A binder for this site faced a problem of mixed chemistry: it had to satisfy exposed backbone along the target's strands while covering nonpolar side chains that lay among charged ones. The target was a TIM barrel protein from Actinomadura montaniterrae, possibly a single domain of it, and the starting design was a minibinder of 68 residues.

Target sequence: MRLAGFGDEAAPGLADQIGAVAELGWNRLELRTIGGTPVARLDERAFRGAAERLGAAGTDVAAVASKIGDWSRPVTGDFALDLDELEILARRCAVLGTRLVRVMSYPSGGLDDAEWGRRARERLRELARRAEDHGLVLAHENCTGWAGDRADRMLELVTGIGGTTSSATRCPKASSTSSMPGSC

Starting binder sequence: MKFYLQVINDPPGAKFVPIQNPPANPPEGLSEEELREKLKELYEMKDEDLIVIFSKKKEVVEELKKIL

Folding the sequences together gives this model.
Amino acid sequence: MRLAGFGDEAAPGLADQIGAVAELGWNRLELRTIGGTPVARLDERAFRGAAERLGAAGTDVAAVASKIGDWSRPVTGDFALDLDELEILARRCAVLGTRLVRVMSYPSGGLDDAEWGRRARERLRELARRAEDHGLVLAHENCTGWAGDRADRMLELVTGIGGTTSSATRCPKASSTSSMPGSC
Amino acid sequence: MKFYLQVINDPPGAKFVPIQNPPANPPEGLSEEELREKLKELYEMKDEDLIVIFSKKKEVVEELKKIL
């Protein structure tokens, strides 16, 4: 069991994010944004400066949150945005020493449930295949998206993509409507 | 400091894993070891699991205050 503190939910600046987890007696962080900029959108100097600061503070990066499949990326949108972000995060996760990338399962973009689910599953299957080639693991957040508040849909993704047997899957029905509101 | 919890199940060989919201959050002010023992008691957590503690979603912070 590994414990990680919040990213940008505590503060926008990286030093303050590090300080907030240190106040709890922890040394692990999930990164999402630094100064309001997503990890994948940091310029190279800013990313290297962030990695150096984390290393100097002895702060481990437990996971990186992405914009892949989030509220701003409907399933009708350009999939190349997610593929490009995954490639950037594969390199940056290797520098940070993490393999976990947080994703969501796409808003519908106005599609009916059947087409929404078909496209969301298709995209996440391809993303997971490419992530595996980089040694990454996709962690699906039960927030917005096709499987965001549906335990049955989450189980379908985990079993269909992950190859995990039912005994290893923990998709409790209690998470279906108790997901965190907003941007997560 | 205010939090809510999410659990990332990270078993060996998995490539796509769920993030879960636990039914209850442990109290503030625990050491890392005390929090581990409490989470194992409440959720049947495995050693491979990652627990992410978020600061500050307003609705979740209000629920955490009731538990803590």

Binding was never measured, and every structure and outcome described here came from computational prediction. At the start, the binder's second strand paired with target residues Leu138 and His140, and its third strand with Arg2, Ala4 and Phe6. Each step made one substitution in the best design so far.

## Step 1: Position 56

Within the binder, leucine in place of Lys56 greatly increased the predicted affinity for the target. The lysine, in a loop after the third strand, had only grazed target Glu9. Leucine settled against the target's Gly5, Phe6, Ala10, Ala20 and Val21, a nonpolar patch that probably suited a hydrocarbon side chain better than a charged one. The binder also shifted, and its Leu50 took over from Asp49 in pairing with the backbone of target Arg2. Leu56 was carried forward.

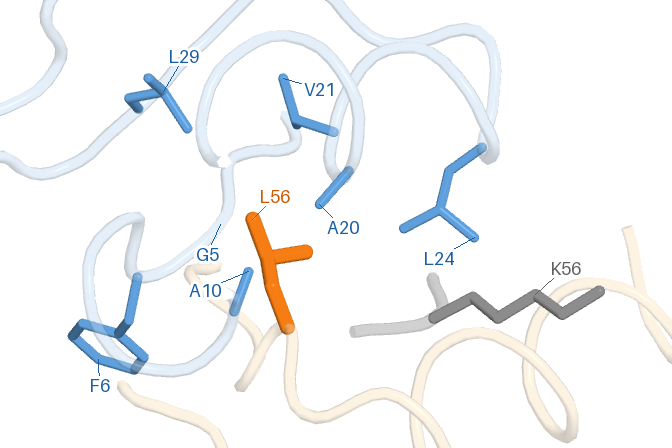
Leucine (orange) in place of Lys56 (gray), with target residues in blue, including Phe6, Ala10, Ala20 and Val21. The close-ups each come from a single predicted structure, whose polar contacts are dashed; the text follows the consensus of the predictions, so the two can differ.

## Step 2: Position 16

Carrying valine in place of Phe16, the binder was severely impaired in predicted binding relative to the best design so far. From the second strand, the phenyl ring had lain against the target's Leu138, His140, Leu157, Val158 and Ile161. Valine is also nonpolar but was presumably too short to fill this pocket, although the variant could not be placed reliably enough to confirm that. Phe16 was kept.

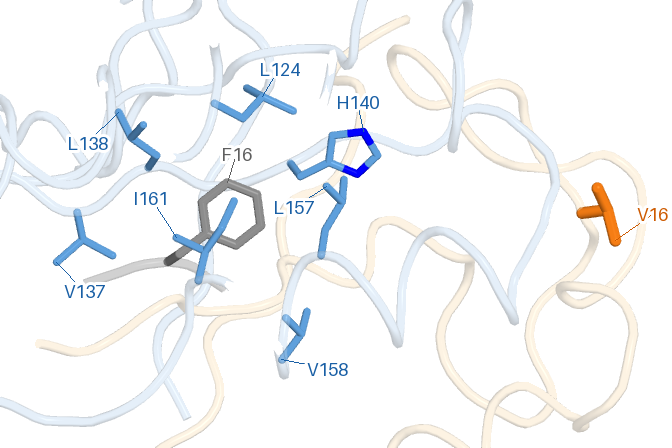
Valine in place of Phe16, near target Leu138, His140, Leu157, Val158 and Ile161.

## Step 3: Position 62

The computed effect of aspartate in place of Glu62 was about neutral. The glutamate, on the binder's second helix, had sat close to the like charge of target Glu23. The shorter aspartate made no lasting contact with the target, and the binder shifted. That apparent repulsion may have cost little to begin with, and Glu62 stayed.

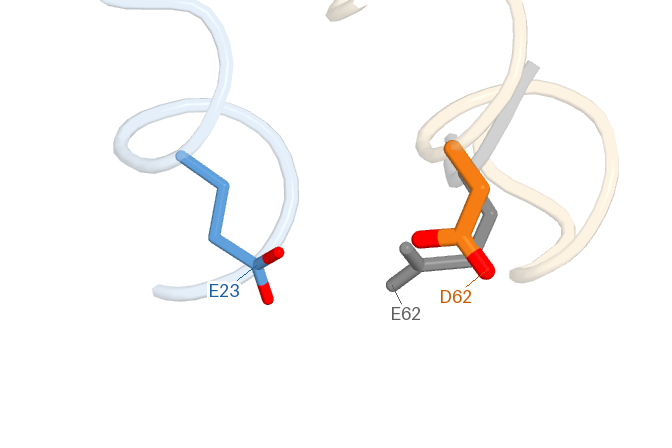
Aspartate in place of Glu62, shown with target Glu23.

## Step 4: Position 56

In the model, tyrosine in place of Leu56 made the binder inferior to the best design so far. Tyrosine touched the same target residues as leucine and reached Leu24 as well, but the binder moved and its Val61 lost contact with target Glu23. The patch may have accommodated a compact aliphatic group more readily than a large ring bearing a hydroxyl. Leucine was retained.

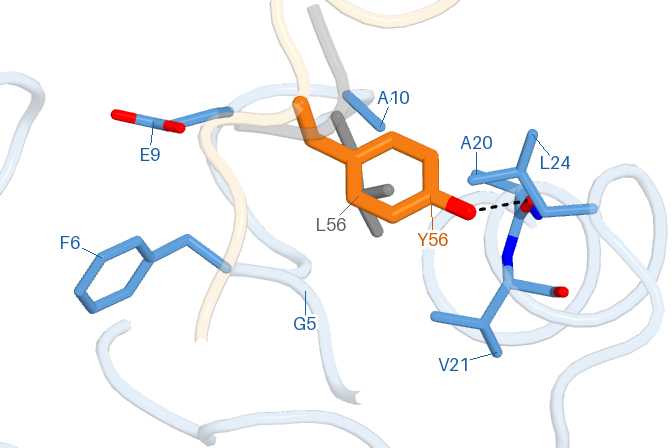
Tyrosine in place of Leu56, with target Phe6, Ala10, Ala20, Val21 and Leu24.

## Step 5: Position 12

When introduced into this binder, glutamate in place of Pro12 sharply impaired predicted binding. The proline had made no persistent contact with the target, and the variant had no dependable placement, so contacts did not explain the loss. Proline restricts backbone rotation and may have shaped the loop leading into the second strand. It was left in place.

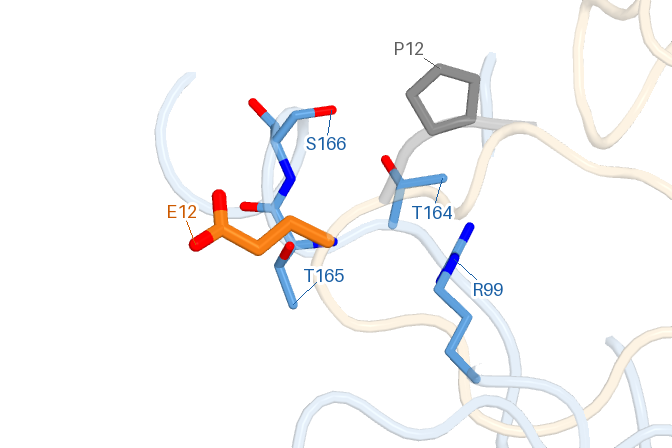
Glutamate in place of Pro12, shown with target Arg99, Thr164, Thr165 and Ser166.

## Step 6: Position 8

Tyrosine in place of Ile8 greatly decreased the binder's predicted affinity. The isoleucine, on the first strand, had only brushed the target's Leu100 and Ala139. With tyrosine, the model found no convincing arrangement of the complex. A bulky ring might have crowded the interface or disturbed the binder's own core, and Ile8 was kept.

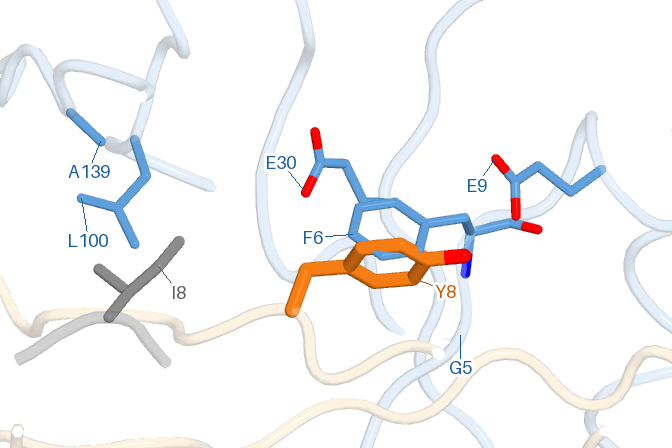
Tyrosine in place of Ile8, shown with target residues including Leu100 and Ala139.

## Step 7: Position 54

With asparagine in place of Phe54, the binder was predicted to bind far less well than the best design so far. This third-strand residue had formed backbone hydrogen bonds with the target's Ala4 and Phe6 while resting against its Trp26. The variant's position on the target was uncertain. Asparagine is small, polar and a poor strand former, so it plausibly undermined both the packing and the pairing. Phe54 remained.

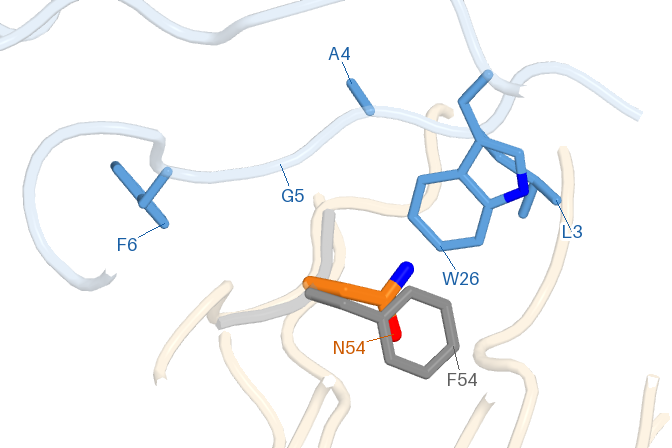
Asparagine in place of Phe54, with target Ala4, Phe6 and Trp26.

## Step 8: Position 16

The effect of serine in place of Phe16 on modelled binding was strongly detrimental. Serine gave up the ring's pocket contacts and scarcely reached target Val137. The binder shifted, its Lys15 lost a backbone hydrogen bond to target Leu138, and its Pro18 left target Met154. Together with the valine result, this suggested that the pocket needed a large nonpolar group. Phenylalanine was again kept.

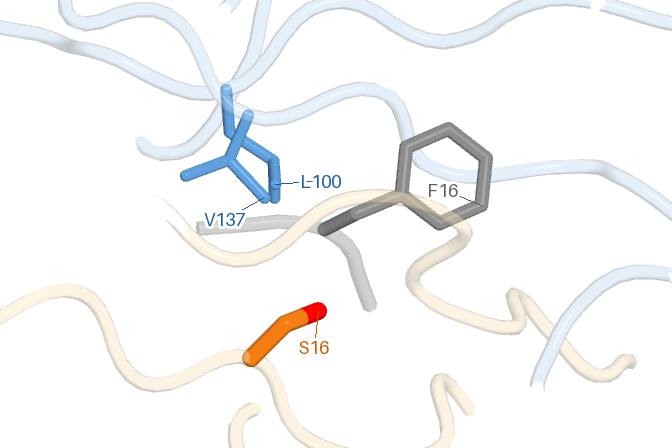
Serine in place of Phe16, with target Leu100 and Val137.

## Step 9: Position 47

Asparagine in place of Asp47 was predicted to make the binder far superior to the best design so far. Both residues, in the loop before the third strand, made the same backbone hydrogen bond with target Met1, so the local contact did not account for the gain.

The binder did shift. Its Gln6 gained a hydrogen bond to target Arg102, its Lys15 packed against target Glu132 and its Leu42 against target Met1, while Leu56 lost its packing with the target's Phe6, Ala10 and Ala20. Removing the negative charge may have let the loop, and with it the binder, settle differently. Asn47 was carried forward alongside Leu56.

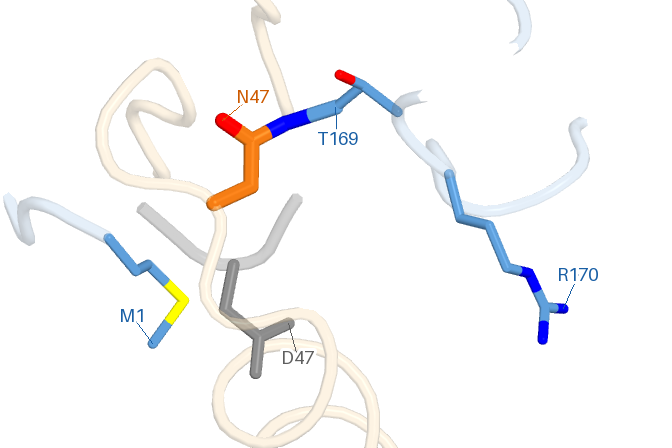
Asparagine in place of Asp47, with target Met1, Thr169 and Arg170.

## Step 10: Position 51

Introducing lysine in place of Ile51 impaired predicted binding to the target. The isoleucine, on the third strand, had lightly touched the target's Arg2, Ala62 and Leu100. Lysine lay against Leu100 but brought a positive charge close to Arg2, and repulsion was a likely cause of the decline. The hydrogen bond from binder Gln6 to target Arg102 also disappeared. Ile51 was retained.

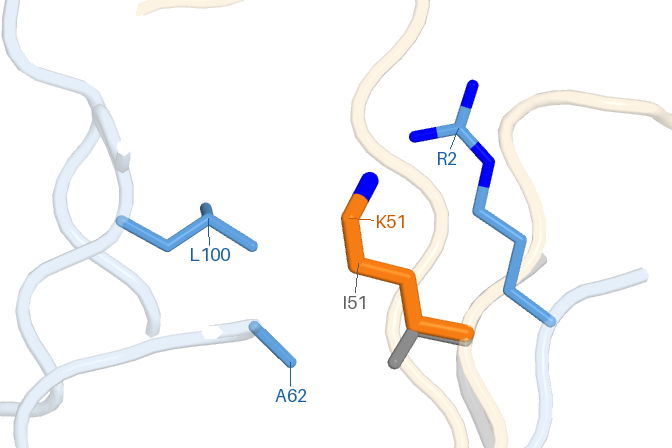
Lysine in place of Ile51, with target Arg2, Ala62 and Leu100.

## Step 11: Position 43

Within the binder's first helix, arginine in place of Tyr43 left the predicted affinity essentially unaltered. Both side chains leaned on target Met1, suggesting that the hydrocarbon stem of arginine could stand in for the ring. Tyr43 stayed.

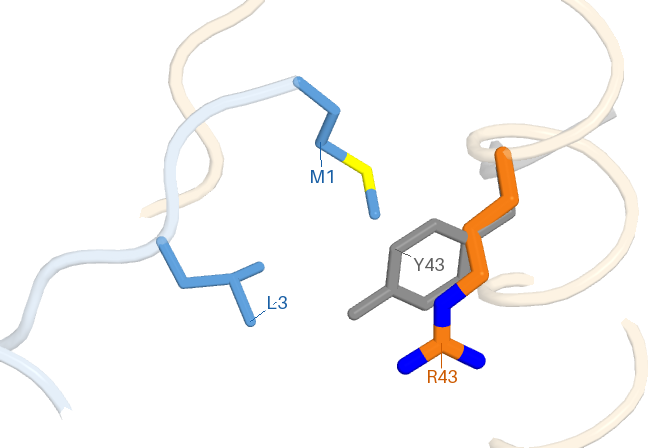
Arginine in place of Tyr43, with target Met1 and Leu3.

## Step 12: Position 8

Carrying valine in place of Ile8, the binder was about unchanged in modelled binding. Valine kept a slight contact with target Leu100 and lost the one with Ala139. Set beside tyrosine, it suggested that this position tolerated a slightly smaller branched residue much better than a large ring. The substitution was not adopted.

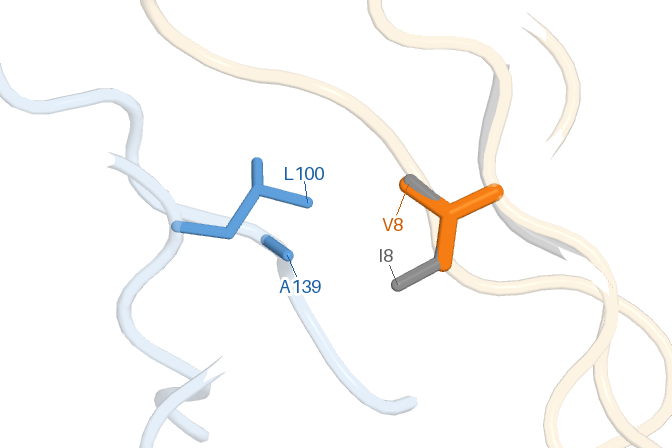
Valine in place of Ile8, with target Leu100 and Ala139.

## Step 13: Position 51

The predicted effect of aspartate in place of Ile51 was roughly neutral. Aspartate exchanged the light contacts of isoleucine for salt bridges with the target's Arg2 and Arg28, while binder Tyr43 lost touch with target Met1. A negative charge appeared to suit these arginines better than the positive charge of lysine, but the cost of stripping water from charged groups may have cancelled any benefit. Ile51 was kept.

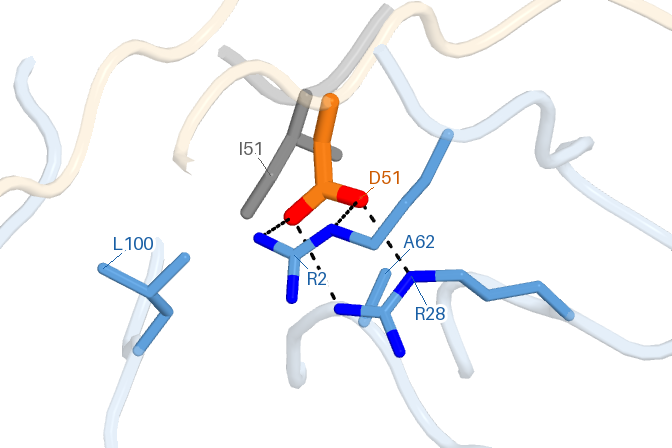
Aspartate in place of Ile51, with target Arg2, Arg28, Ala62 and Leu100.

## Step 14: Position 19

Serine in place of Ile19 left the binder on par with the best design so far in predicted binding. Just beyond the second strand, isoleucine had packed against the target's Arg102, Ala139, His140 and Glu141. Serine lost that packing but kept the backbone hydrogen bond to target His140, added another to Asn142 and also hydrogen-bonded to Arg102. In these largely polar surroundings, the exchange seemed to be an even one. Ile19 remained.

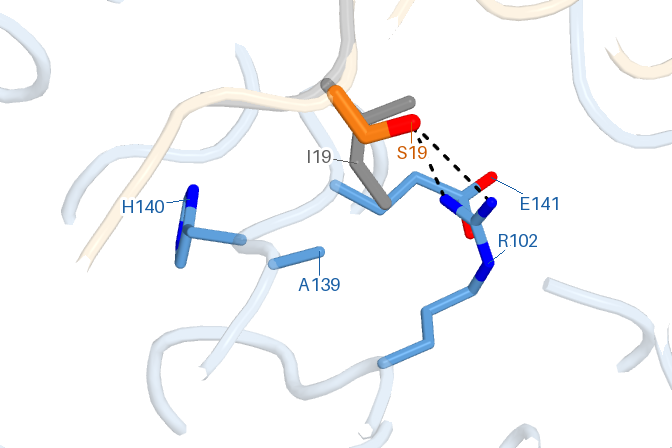
Serine in place of Ile19, with target Arg102, Ala139, His140 and Glu141.

## Step 15: Position 19

When introduced into this binder, tyrosine in place of Ile19 weakened predicted binding. Tyrosine preserved the contacts of isoleucine, reached target Phe6, and added hydrogen bonds to target Glu30 and the backbone of Asn142. However, binder Gln6 lost its hydrogen bond to target Arg102, and binder Lys65 no longer packed against target Glu23. Since both serine and isoleucine were tolerated, the ring's bulk may have disturbed the fit elsewhere. The substitution was discarded.

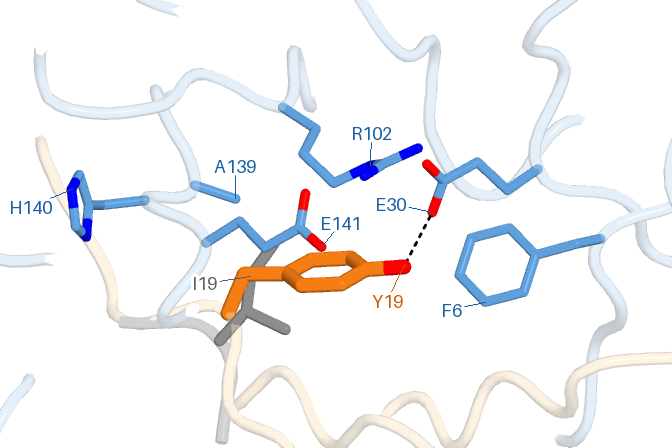
Tyrosine in place of Ile19, with target Phe6, Glu30, Arg102, His140 and Glu141.

## What the predictions favored

The best design overall carried leucine in place of Lys56 and asparagine in place of Asp47. It was predicted to bind far better than the starting design, and its interface was modelled with confidence.

Final binder sequence: MKFYLQVINDPPGAKFVPIQNPPANPPEGLSEEELREKLKELYEMKNEDLIVIFSLKKEVVEELKKIL

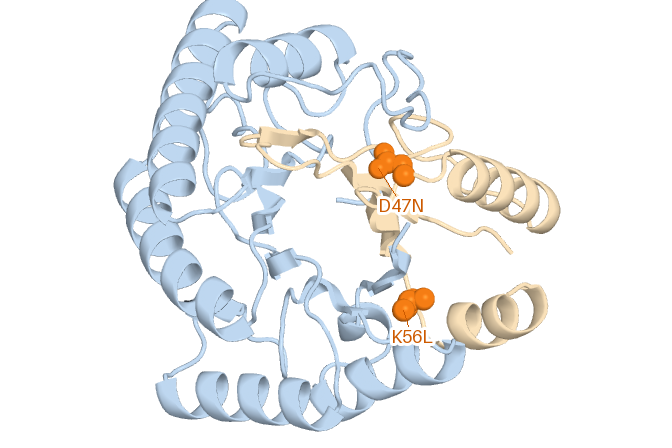
The final complex, with the target in pale blue, the binder in pale orange, and binder Asn47 and Leu56 as orange spheres.

The predictions favored a binder that paired with the target's backbone along two stretches, through binder residues 15, 17 and 19 on one side and 50, 52 and 54 on the other. Large nonpolar side chains appeared to anchor these strands: Phe16 in the pocket lined by target Leu138, Leu157, Val158 and Ile161, and Phe54 against target Trp26. Position 56 did best with leucine, which finally rested on the target's Gly5, Leu24 and Trp26. Neutral asparagine was preferred to aspartate at 47, and proline to glutamate at 12, for reasons the contacts left open.

Binder positions 43 and 62 accepted the alternatives tried, as did 8 and 19 when the new residue was smaller. The predictions argued against shrinking Phe16, putting a small polar residue at 54, placing tyrosine at 8, 19 or 56, and setting a positive charge at 51 beside target Arg2. Extra contacts or salt bridges alone were no assurance of better predicted binding.